# Mutating a minibinder against VirF

The target was the virulence regulon transcriptional activator VirF, from Bacteroidota.

Target sequence (possibly one domain): MLSNNESLYPILFDFAEPWKIDLLEFLNENYHEDFSMEQIASLTGRSLATFKRDFKKISNLTPQKWLIKKRLEMAYVKLKEEKKKVQEVCTKVGFKNLSHFSTAFKRQYGVPPTEV

Starting binder, 69 residues: MSEKAEEFRKYLKEKFAKMEGKKEDHEELIRAFVEATRKENVTKEEKEEFLAVFKEVLRLLAEKRRRNQ

This is the structural model for those sequences.
């Protein structure tokens, strides 16, 4: 739990883990890439153990489930607001298989991607 | 190490030479890694080689950052 104490502010800025980058920012910018958990940890300056610990601060979901949820959220935006074709959106958000995408999308939103 | 990984190593070393160890430098290394792995015909083995190169350069960047503090 982060403290609101001003004496901790400089410590938490860049230097709590000085070689780490903001994990949520990385995930939000790279959700569509096919990176393993070990790769994400390494890229963000973390051991796998530290990555798992830090990720738990972001979400109670597993990192894999979080990424699927994020990809589907971005897919919804592209389908609804940008009127893009389903197959194009599937690829752009990082799904490799259209059937898998459609099933996961329907589970999350209650309708298949073709009906958004 | 593959030819693509040696090319990537040379590229990252050139970037590193211009870096002072700032947080933005780490982010730039990540962008270079992502860009390299998106290129056509990059195999799983080559991606692992790119990651090894990235980790080496990141370690050097961390050392440079400590010296400049």
């Amino acid at each position: 739990m982060l403290s609101n104490n001003e004496s901790l502010y400089p410590i938490l800025f860049d230097f709590a883990e000085p070689w780490k980058i903001d994990l949520l920012e990385f995930l939000n910018e790279n959700y569509h890439e096919d990176f393993s958990m070990e790769q994400i940890a390494s890229l963000t300056g973390r051991s796998l153990a530290t990555f798992k610990r830090d990720f738990k601060k972001i979400s109670n979901l597993t990192p894999q489930k979080w990424l699927i949820k994020k990809r589907l959220e971005m897919a919804y935006v592209k389908l609804k607001e940008e009127k893009k074709k389903v197959q194009e959106v599937c690829t752009k958000v990082g799904f490799k298989n259209l059937s898998h995408f459609s099933t996961a999308f329907k589970r999350q939103y209650g309708v298949p991607p073709t009906e958004v | 190490m593959s030819e693509k990984a040696e090319e990537f190593r040379k590229y990252l070393k050139e970037k590193f030479a211009k870096m002072e160890g700032k947080k933005e430098d780490h982010e730039e290394l990540i962008r270079a890694f992502v860009e390299a792995t998106r290129k056509e015909n990059v195999t799983k083995e080559e991606k692992e080689e790119f990651l090894a190169v990235f980790k080496e350069v990141l370690r050097l960047l961390a050392e440079k950052r400590r010296r400049n503090q």

All structures here were predicted, and every binding outcome was computed from their interfaces rather than measured.

## Trial 1: H26W

His26, in the binder's second helix, had no assignable contacts, because the starting design could not be placed reliably on the target. Against that design, H26W left the predicted binding advantage with the original. The variant's placement was also uncertain, so no contacts explained the difference.

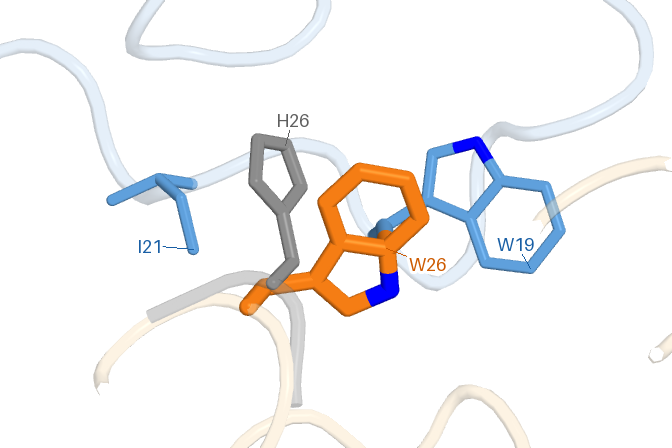
H26W near target Trp19 and Ile21, with the old binder laid onto the new pose (old side chain gray, new orange, target residues blue). Only one of the repeated predictions is pictured each time, with dashes for its possible hydrogen bonds; some don't hold up in repeat predictions, and the text doesn't count them.

## Trial 2: R38Y

Binder Arg38, also in helix 2, likewise had no known partners. The computed call on R38Y was worse. Trading a positive charge for an aromatic ring produced no dependable pose, and the starting design remained the running best.

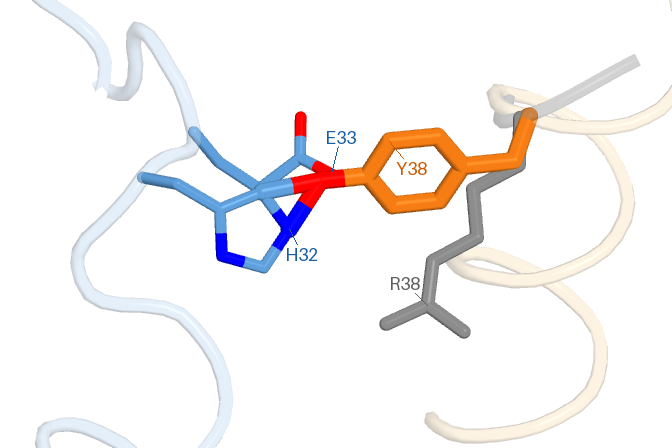
R38Y near target His32 and Glu33, with the old binder laid onto the new pose.

## Trial 3: R65L

Arg65 lay late in the binder's third helix, its contacts equally undefined. R65L was predicted to make the binder more potent and was carried forward. The complex now had a credible pose, with Leu65 against target Trp19. A nonpolar side chain probably suited the broad indole ring better than a flexible, charged one.

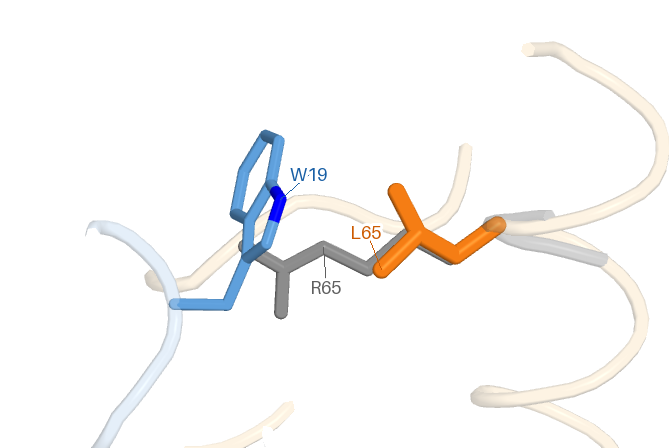
R65L beside target Trp19, with the old binder laid onto the new pose.

## Trial 4: L51G

In the new running best, Leu51 of helix 3 rested against target Gln39, Ser42 and Leu43. L51G was a large loss for predicted binding, and the pose became unreliable. Glycine removed the side chain covering this target helix and may also have loosened the binder's own helix.

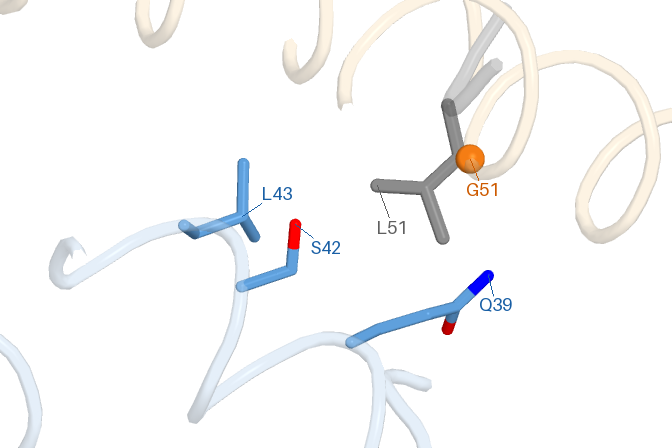
L51G with target Gln39, Ser42 and Leu43.

## Trial 5: I30F

Binder Ile30, in helix 2, contacted the hydrophobic target residues Ile21, Phe26 and Leu43. Modelled binding of the I30F variant fell far below the running best. No trustworthy pose remained. Both residues are nonpolar, so the larger, rigid ring was probably the wrong shape for this spot.

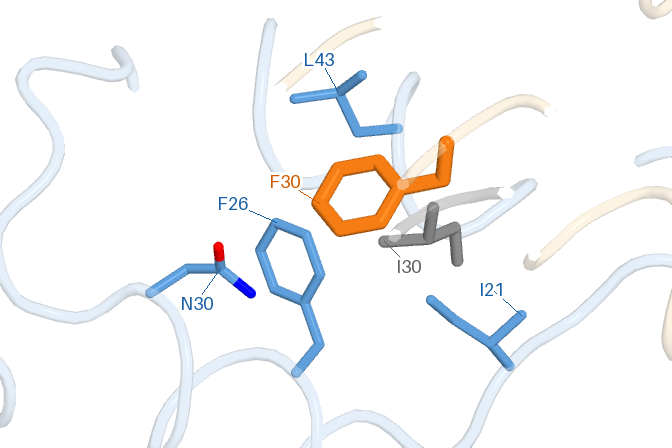
I30F among target Ile21, Phe26, Asn30 and Leu43.

## Trial 6: K22Q

Lys22, in a binder loop, only grazed target Trp19. Comparing K22Q with the running best gave the latter a large predicted advantage. The variant could not be docked with confidence, which the loss of so faint a contact did not explain.

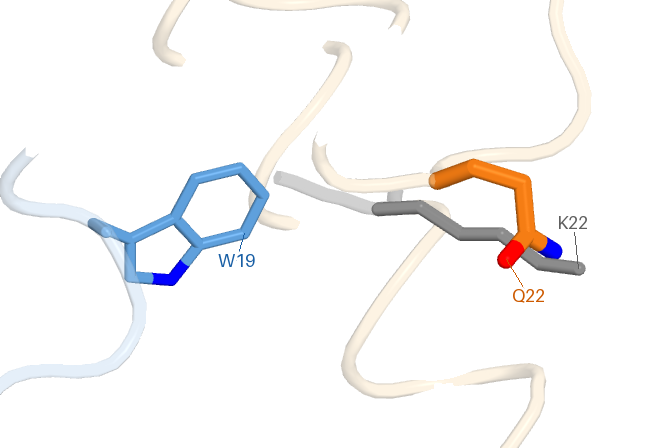
K22Q near target Trp19.

## Trial 7: F33L

Phe33, in binder helix 2, lay against target Phe35 and Leu43. For F33L, the predicted verdict was far worse, and the binder lost its defined placement. Leucine kept the hydrophobic character but may have lacked the reach and flat face needed to cover both partners.

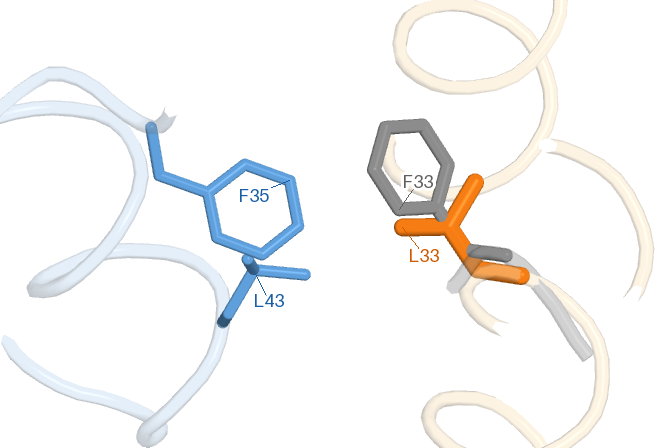
F33L with target Phe35 and Leu43.

## Trial 8: A62Y

Ala62, in binder helix 3, touched target Phe15. A62Y was expected to make the binder far more potent, and it joined R65L in the running best. Tyr62 reached both Phe13 and Phe15, while elsewhere binder Lys23 gained a hydrogen bond to the backbone of target Lys20. The ring probably filled space along this aromatic target loop that a methyl group had left empty.

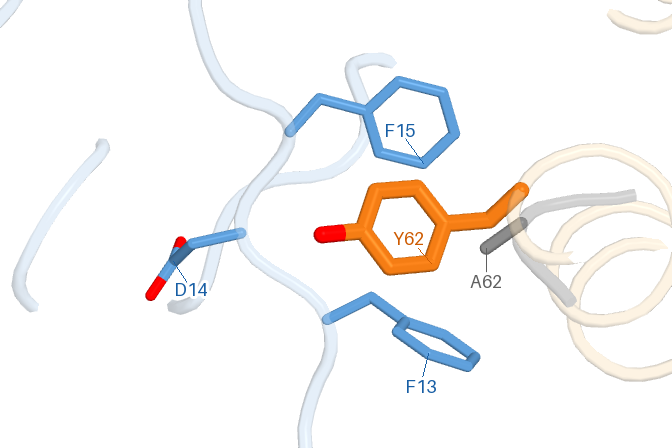
A62Y with target Phe13, Asp14 and Phe15.

## Trial 9: F54M

Binder Phe54, in helix 3, sat against target Leu43. F54M was a large computed loss for binding. Met54 still touched Leu43, but the pose moved. Binder Lys23 gave up its contact with Trp19 and its backbone hydrogen bond to Lys20, and binder His26 left Phe15.

The shift added a salt bridge from Lys23 to target Glu25 and a contact from binder Arg59 to Trp19, but brought binder Glu27 near the like-charged target Glu29. The phenyl ring may have held the helices in a register that flexible methionine could not maintain.

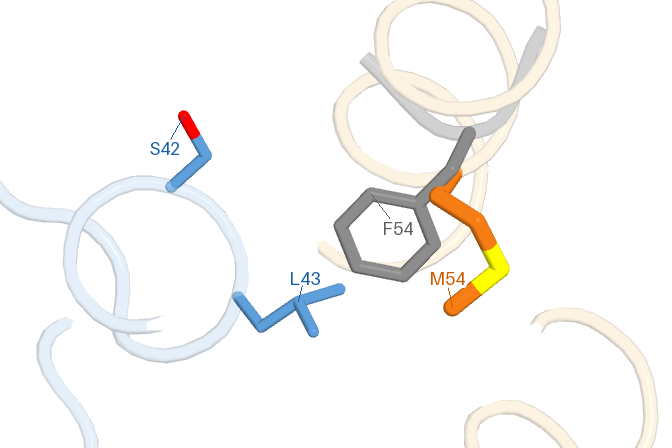
F54M with target Ser42 and Leu43.

## Trial 10: F54L

The same binder Phe54, facing target Leu43, was next changed to leucine. Predicted binding for F54L showed a large loss relative to the running best, with no reliable pose. Together with methionine, this suggested that hydrophobicity alone was insufficient and that the ring's size or shape mattered.

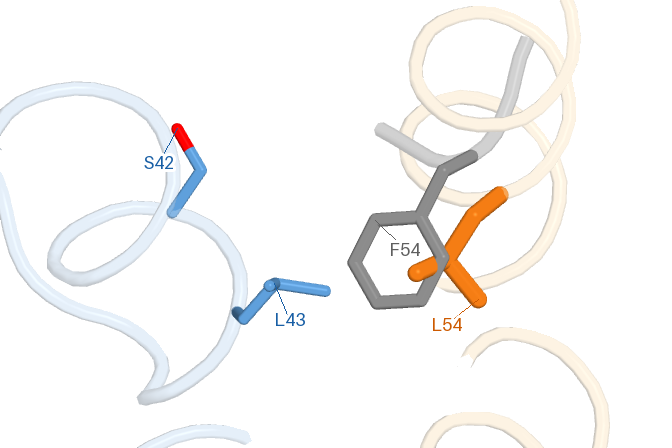
F54L with target Ser42 and Leu43.

## Trial 11: K47Y

Lys47, early in binder helix 3, donated a hydrogen bond to the backbone of target Asp34. Between K47Y and the running best, the modelled advantage went to the running best by a wide margin. The variant's placement was uncertain. A bulky ring may have fitted poorly at this polar site, so the missing hydrogen bond was not necessarily responsible.

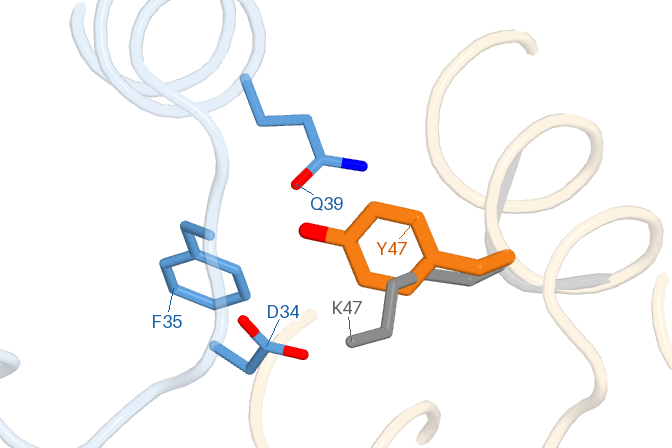
K47Y near target Asp34, Phe35 and Gln39, with the variant laid onto the earlier design's pose.

## Trial 12: F54D

Binder Phe54, still in contact with target Leu43, was replaced by aspartate. The computed call on F54D was far worse, and no convincing pose emerged. Beyond removing the ring, the mutation put a charge beside a nonpolar surface, where shedding water would likely be costly.

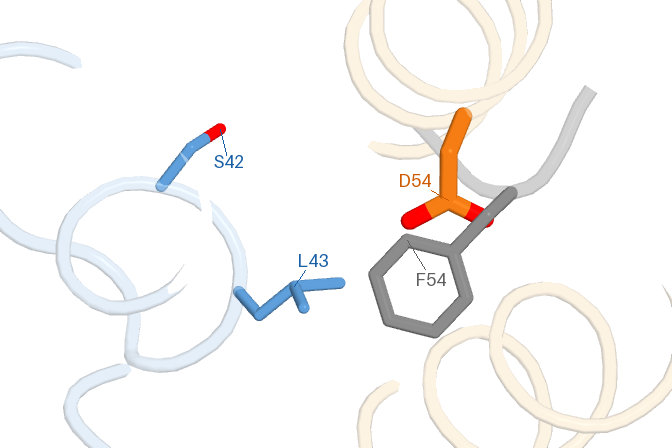
F54D with target Ser42 and Leu43.

## Trial 13: R59K

Binder Arg59, in helix 3, leaned on target Phe13. R59K was predicted to leave the binder about equally potent and was not kept. Lys59 only brushed Phe13, and binder Tyr62 lost its contact with that ring. Close packing against Phe13 therefore seemed dispensable.

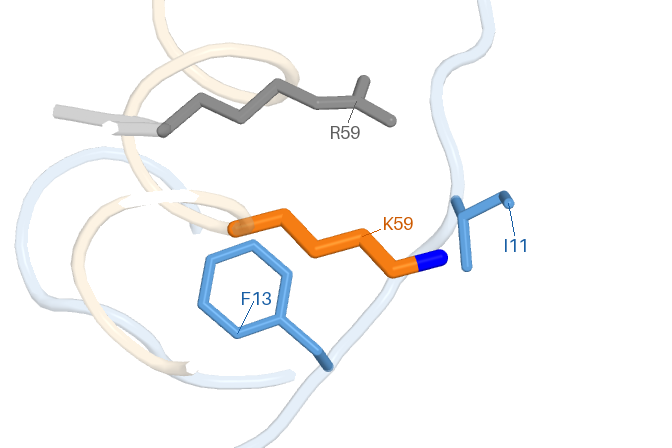
R59K with target Ile11 and Phe13.

## Trial 14: E27F

Glu27, in binder helix 2, lay against target Ile21. E27F was a gain for predicted binding and was added to R65L and A62Y in the running best. Phe27 kept Ile21 and also reached target Glu25 and Phe26. The ring probably suited this partly hydrophobic patch, and removing a negative charge near target Glu25 and Glu29 may have helped.

Other contacts adjusted too. Binder Lys23 gained a hydrogen bond to the Pro18 backbone and packing with Lys20, and Tyr62 bonded to the Ala16 backbone. Binder Ile30 lost Ile21 and Leu43, and Leu65 lost Phe15.

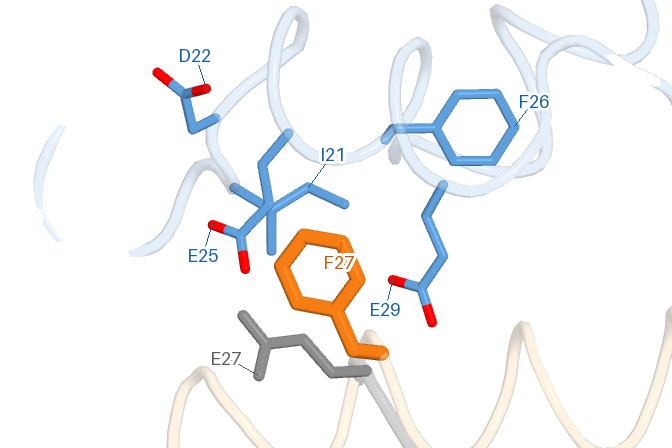
E27F among target Ile21, Asp22, Glu25, Phe26 and Glu29.

## Trial 15: K47E

Binder Lys47 now touched target Phe35 as well as bonding to the Asp34 backbone. In computed binding, K47E was roughly level with the running best, which stayed unchanged. Glu47 made only a glancing contact with target Gln39, and binder Glu48 lost its hydrogen bond to that residue. Neither the positive charge nor these bonds appeared essential, which pointed toward tyrosine's bulk as the earlier problem.

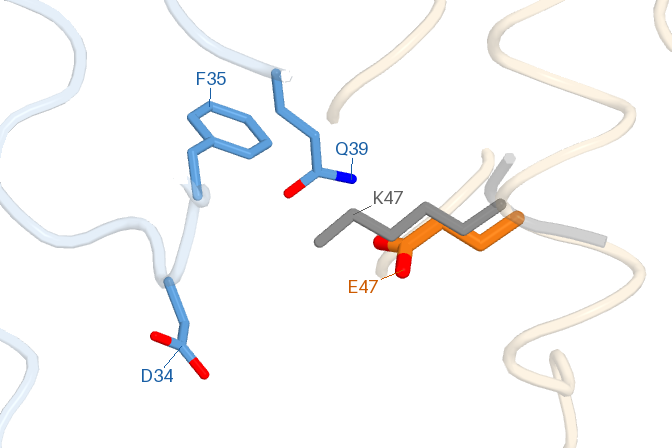
K47E with target Asp34, Phe35 and Gln39.

## Trial 16: F54L

Leucine was tried again at binder Phe54, which still contacted target Leu43, this time with Phe27 present. The running best held a large predicted advantage over F54L. The pose again became unreliable, suggesting that the added packing at position 27 could not compensate for the ring at 54.

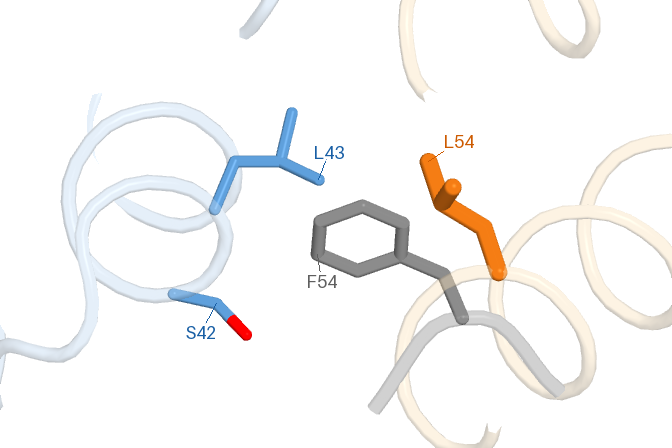
F54L with target Ser42 and Leu43.

## Trial 17: Y62R

Binder Tyr62 lay against target Phe15 and Trp19 and hydrogen-bonded to the Ala16 backbone. The prediction for Y62R was far worse. Arg62 only skimmed Trp19 and Gly45. Binder Lys23 lost its packing and hydrogen bond with target Lys20, and His26 lost Phe15. As with alanine, the missing aromatic ring probably left this loop poorly supported.

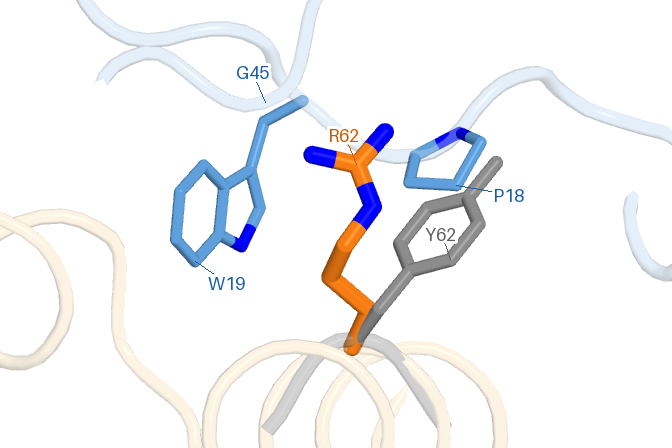
Y62R near target Pro18, Trp19 and Gly45, with the old binder laid onto the new pose.

## The final design

The best design overall carried E27F, A62Y and R65L. It had a confidently modelled interface and was predicted to bind far better than the start.

Final binder: MSEKAEEFRKYLKEKFAKMEGKKEDHFELIRAFVEATRKENVTKEEKEEFLAVFKEVLRLLYEKLRRNQ

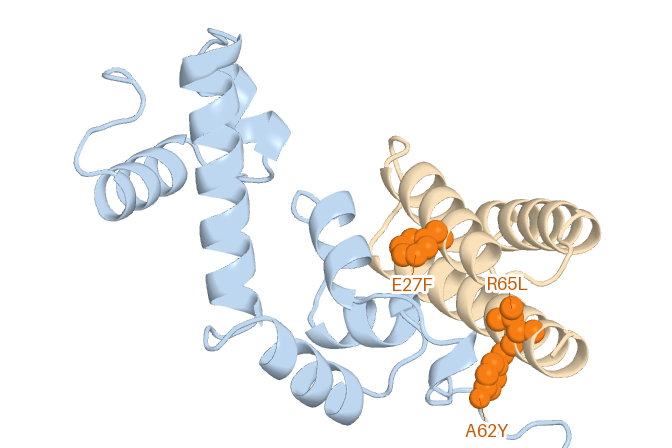
The final complex, with the target pale blue, the binder pale orange and the side chains that differ from the start as orange spheres.

## What the predictions favor

The predictions favored broad hydrophobic coverage from binder helices 2 and 3. Target Phe15 and Trp19 were best served by an aromatic Tyr62, with nonpolar Leu65 also on Trp19. The patch around target Ile21 and Phe26 preferred phenylalanine to glutamate at binder position 27, but isoleucine to phenylalanine at 30.

Target Leu43 was the other focus, surrounded by binder Leu51, Phe54 and Phe33, the last also covering target Phe35. Polar contacts accompanied this packing: binder Lys23 and His26 bonded to the target backbone, and Arg38 formed a salt bridge with target Glu33, although their individual contributions were not established.

Positions 47 and 59 tolerated the charged replacements tried, without predicted gain. The models argued against replacing the rings at 33, 54 or 62, stripping the side chain from 51, and putting bulky aromatics at 30 or 47. They also favored keeping Lys22 over glutamine, for reasons its contacts did not reveal.